Biochemist: A tryptophan sits in a loop among the helices of this site, on a DUF2019 domain-containing protein from Hyphomicrobiales. The binder is a nanobody, numbered sequentially along its chain.

The target: MTKRTRYQDAATSELVALFETITTEQCDASWCWQASRYNRLFGQMVAICDELKSRAGDQRLALLPLLQSENVQVRLMAAIQLLALAPDQARSALESVVASGYMPQVADARGMLRALDEGTYVSQ

The starting nanobody: QVQLQESGGGLVQAGGSLRLSCAASGSIFSINSMGWYRQAPGKEREFVAGIYSNGRTRYADSVKGRFTISRDNAKNTVYLQMNSLKPEDTAVYYCAVEVSIPPNGGYRGQLRKQYWGQGTQVTVSS

Co-folded model of the target and the binder:
């Protein structure tokens, strides 16, 4: 409750910058095998994306430039959030994460692509 | 649910070798990595070595060059070959696996969960 109210006061550009910071920290948490930290950062990322989604025009579209991030975790998280809005670009970004060779992001991206192909994922 | 069984610990003289094994069973389809941590009395648990499903390995600086992690994918078993053991290596060694778990509803990415073995004692005497 308090967390969502806090994000409501931020500009879209500020939320995008925070998304990038949080997902960059997730990359470090993965390399350090810090599952609790990774999951906490995941929750913060979701809360930011829920706020962006609630704004007129679904302002998750502001994440599109992050599909070109040099950080594979940033690309992965942005791609997942953009699947419903920009499916071709999002899928291409997931494929780029698979091609990167960086674990565990390769496995996460493969899991998402498989879920999309099998129809077990419903983008929203 | 992943169950882990460690073996191979024991008492060894400094300079000696041991090989630890850890077999994973249960819901093993989504295991991303397997690894070893250790905890000496009065100290926090620390990372030792890990191996990803694609074979990439990582080592703590304190064990590089002395320890080798490997994986038998057919048996879902990870091994830790420990050479040139020092008294400072004395600890309970824990096998750990990490899996990715989808979030509630329409996947927003995957959460992480770690499963741990019960530990095996390694004691290195001078």

Structural biologist: Every structure and outcome here comes from prediction, and none is measured.

Biochemist: What does R56K do in the binder's CDR2?

Structural biologist: R56 rests against target W31. The mutant ranks about the same, so the baseline stays. Lysine keeps the contact and charge, and binder N54 gains a hydrogen bond to the backbone of target G101.

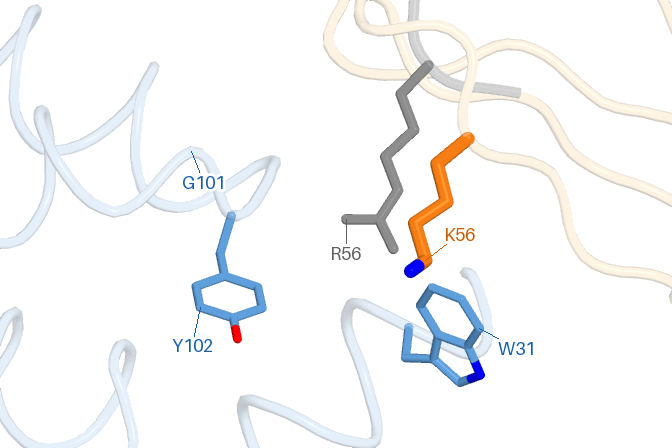
R56K near target W31, G101 and Y102, with the old side chain gray, the new one orange and target residues blue. The close-ups each come from a single predicted structure, whose polar contacts are dashed; the text follows the consensus of the predictions, so the two can differ.

Biochemist: And R56S, at that same contact?

Structural biologist: Predicted affinity is essentially unchanged. Serine leaves target W31 and only grazes M103, suggesting that the arginine is dispensable.

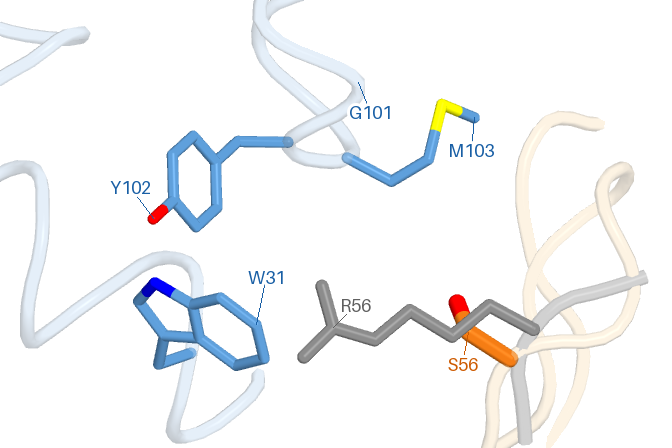
R56S near target W31 and M103.

Biochemist: What about Y52A with R112G?

Structural biologist: Y52 contacts target M103. R112, in CDR3, lies against target A35, Y38 and P104, forms a salt bridge with D108 and hydrogen-bonds to N39 through its backbone. The mutant ranks far lower, with no reliable placement. Losing two large side chains probably removes too much interface, though their effects can't be separated.

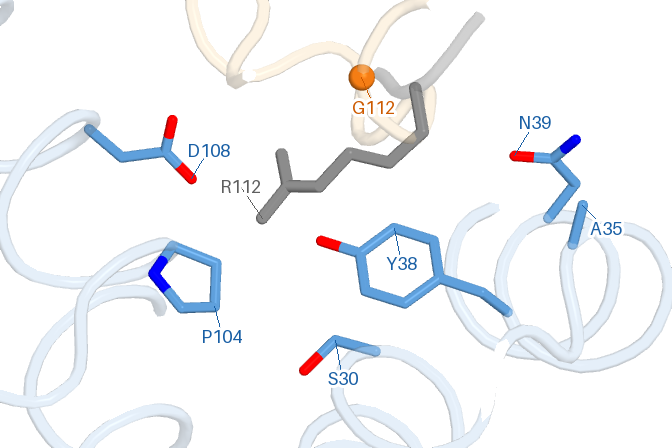
R112G near target A35, Y38, P104 and D108.

Biochemist: N32Y with S100D?

Structural biologist: N32 brushes target M103 and A107, and S100 hydrogen-bonds to target D108. This is a far poorer predicted binder. The tyrosine meets target P104 and A107, but the aspartate puts negative charge beside D108. Repulsion is a plausible cause, although neither change is isolated.

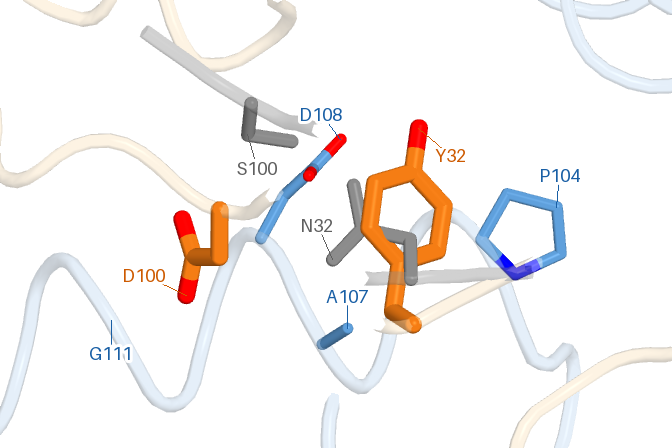
N32Y and S100D near target P104, A107 and D108.

Biochemist: How about R56Y with L111F?

Structural biologist: R56 touches target W31, while L111 sits against target N39 and F42. The pair ranks lower. Both rings keep those partners, so the contacts offer no clear explanation. Since position 56 tolerates other changes, I suspect the bulkier phenylalanine.

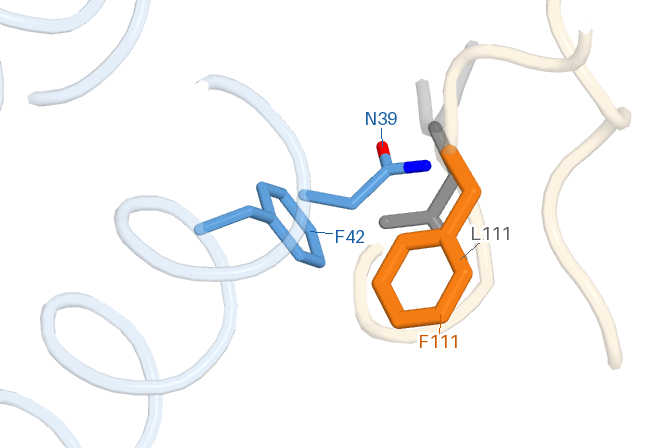
L111F near target N39 and F42.

Biochemist: What happens with R112L?

Structural biologist: That arginine lies on target A35, Y38 and P104 and pairs with D108. The mutant ranks higher and becomes the baseline. Leucine keeps the packing and the backbone bond to target N39, probably suiting this largely nonpolar patch better. Target D108 loses the salt bridge and its bond to binder S100, but gains one to the backbone of binder Q110. Binder N32 and N54 also pick up target M103 and G101, respectively.

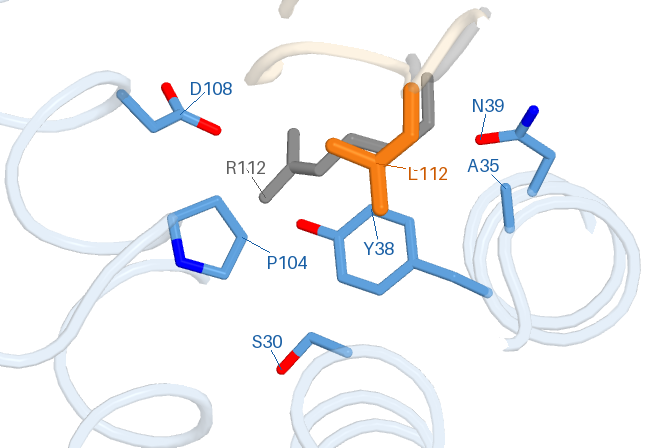
R112L near target A35, Y38, P104 and D108.

Biochemist: And L111W next door?

Structural biologist: L111 leans on target N39 and F42. Predicted affinity is far lower. Tryptophan reaches the same residues, but its bulk may shift the binder, since contacts around target W33 also rearrange.

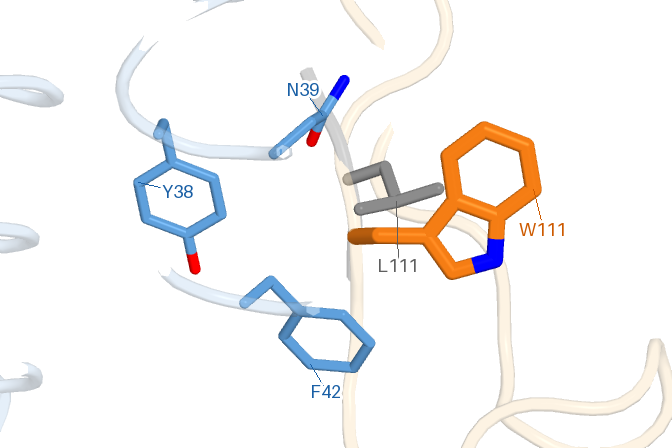
L111W near target Y38, N39 and F42.

Biochemist: What does L112S do?

Structural biologist: L112 covers target A35, Y38 and P104. By the model, the mutant is much less likely to bind, and its position on the target is uncertain. Serine is probably too small and polar for that patch.

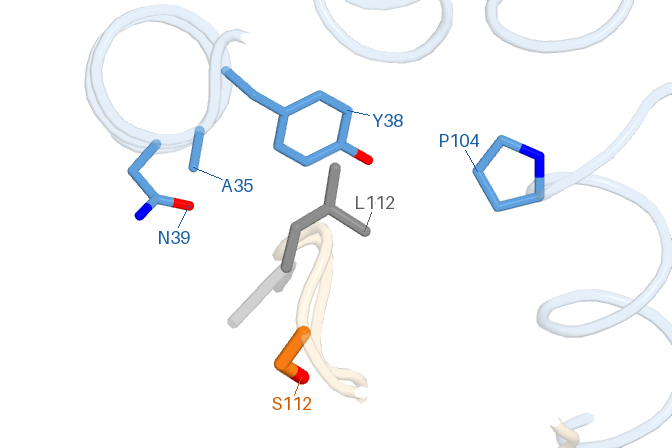
L112S near target A35, Y38 and P104.

Biochemist: And L111A?

Structural biologist: This shortens the leucine touching target N39 and F42. It ranks far worse, and no dependable complex emerges. Alanine presumably cannot supply enough hydrophobic contact.

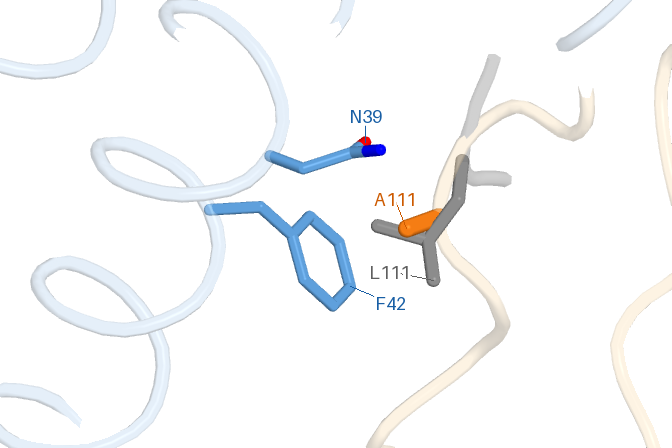
L111A near target N39 and F42.

Biochemist: What about S33T with S53Y?

Structural biologist: Binder S33 meets target W33, and S53 skims target M103. The mutant is a poorer predicted binder. Threonine keeps W33 and tyrosine settles against M103, but the binder's framework residues Y37 and F47 lose a hydrogen bond and a packing contact, respectively, with W33. Added bulk at either position may disturb that fit.

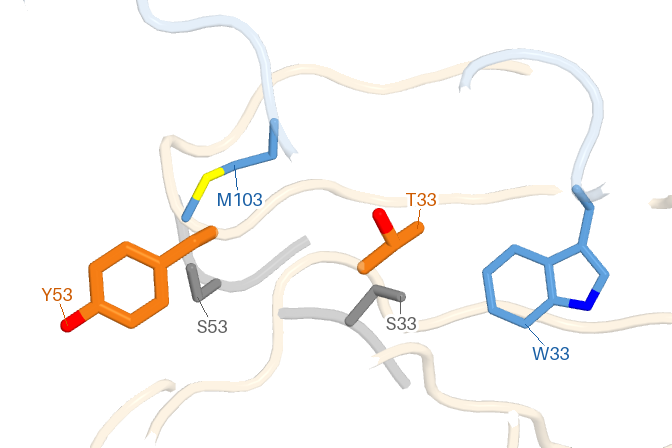
S33T and S53Y near target W33 and M103.

Biochemist: How does L112M fare?

Structural biologist: The leucine sits on target A35, Y38 and P104. The mutant ranks far lower. Methionine retains those partners and the backbone bond, while binder N32 loses target M103. That hardly explains so large a drop; perhaps leucine's branched, less flexible shape matters.

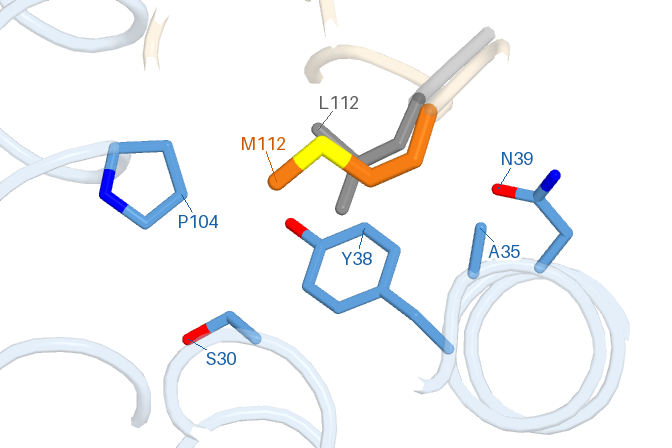
L112M near target A35, Y38 and P104.

Biochemist: P103G with L111R?

Structural biologist: Both original residues contact target F42, and L111 also meets N39. Predicted affinity is lower. Arginine keeps both partners, but glycine scarcely reaches F42. A looser loop or a charge beside that ring could be responsible.

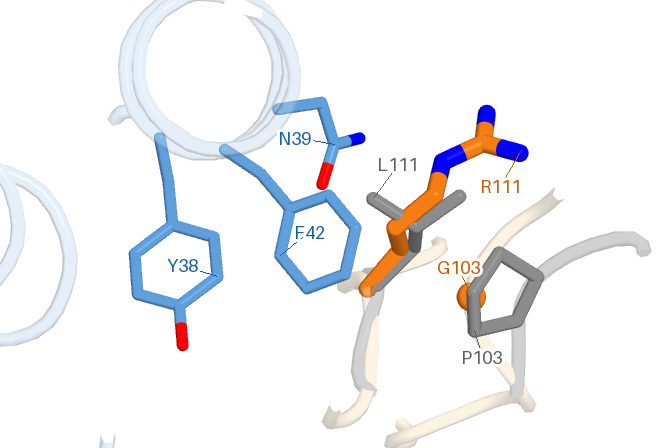
L111R and P103G near target N39 and F42.

Biochemist: And Y107F?

Structural biologist: In the baseline, Y107 hydrogen-bonds to target D108 and touches target G111, M112 and Y121. The ranking hardly moves. Phenylalanine loses those bonds but contacts target M112, A115, T120, Y121 and V122, which may compensate.

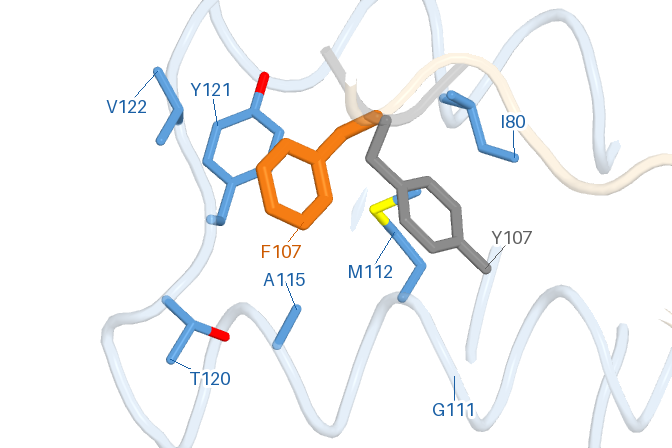
Y107F near target M112, A115 and Y121.

Biochemist: What about Q110M?

Structural biologist: Q110 lies against target D108 and bonds to it through its own backbone. Predicted affinity is about the same, so the baseline still carries only R112L. Methionine preserves both interactions, suggesting that the glutamine amide adds little.

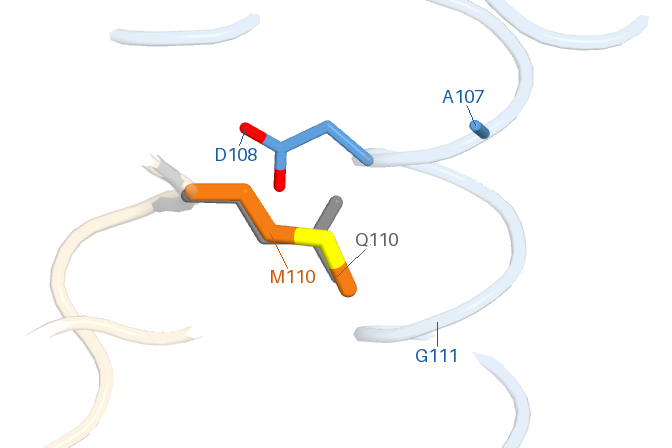
Q110M near target A107 and D108.

Biochemist: And E98W, in CDR3?

Structural biologist: E98 only just reaches target A35. The mutant ranks much worse. Tryptophan spreads over target S30, W33, Q34 and A35, so added contact is evidently not enough. The ring may crowd this spot.

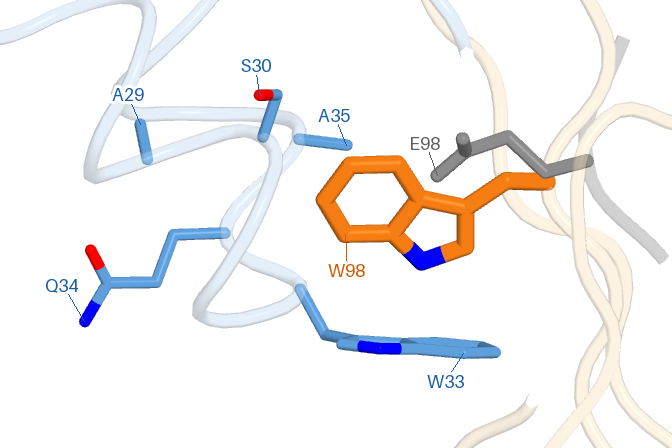
E98W near target S30, W33, Q34 and A35.

Biochemist: And G35L, in CDR1?

Structural biologist: G35 makes only marginal contact with target W33. The mutant is a better predicted binder and becomes the baseline. Leucine lies against the tryptophan, plausibly filling space that glycine leaves empty. Binder S33 and R58 gain interactions with W33, while Y37 loses its own.

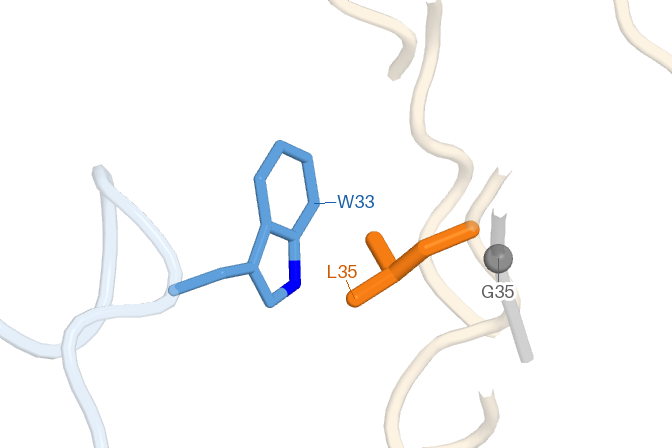
G35L near target W33.

Biochemist: What about Y52F with Q110S?

Structural biologist: Y52 now touches target W33 and M103, and Q110 sits against target D108. The mutant ranks higher, and both changes are kept. Phenylalanine adds target W31 to its contacts, while serine keeps the backbone bond to D108 and adds one from its side chain. Either gain could account for the result.

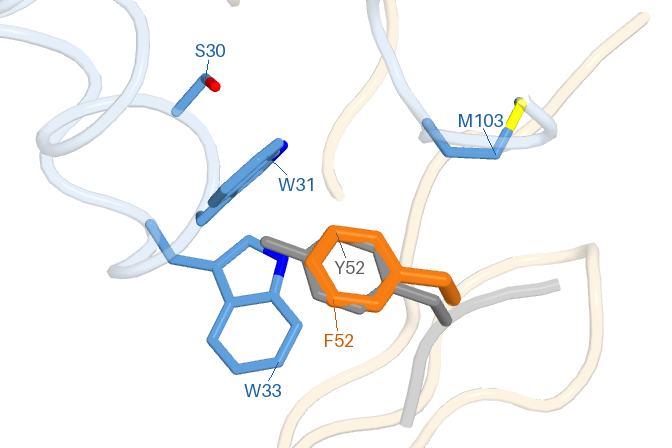
Y52F near target W31, W33 and M103.

Biochemist: Which design is best overall?

Structural biologist: The one carrying G35L, Y52F, Q110S and R112L. It ranks far higher than the start, with a confidently predicted interface.

Its sequence: QVQLQESGGGLVQAGGSLRLSCAASGSIFSINSMLWYRQAPGKEREFVAGIFSNGRTRYADSVKGRFTISRDNAKNTVYLQMNSLKPEDTAVYYCAVEVSIPPNGGYRGSLLKQYWGQGTQVTVSS

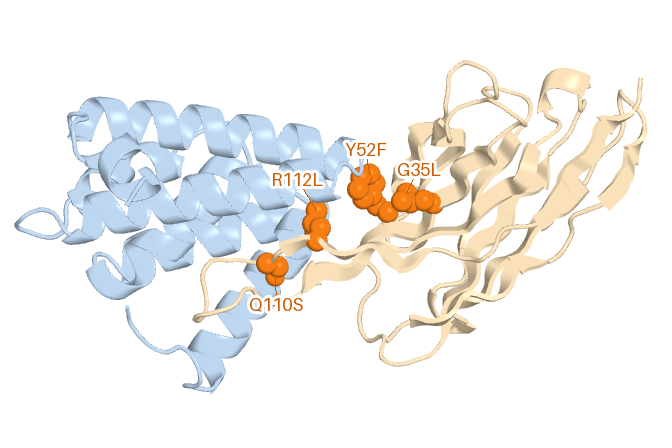
The final complex, with the target pale blue, the binder pale orange and side chains that differ from the start as orange spheres.

Biochemist: So what does this target want from a binder?

Structural biologist: The predictions favor two adjacent CDR3 leucines: L111 against target N39 and F42, and L112 against target A35, Y38 and P104. They also favor surrounding target W33 with nonpolar side chains, here binder L35, F47 and F52, alongside a small serine at 33. Target D108 takes hydrogen bonds from binder S110, though the benefit of S110 and F52 is seen only as a pair. Binder position 56 is tolerant, and 107 accepts tyrosine or phenylalanine.

The predictions disfavor shrinking or enlarging L111, replacing L112 even with methionine, and putting tryptophan at 98. An acidic side chain beside target D108 is probably also best avoided.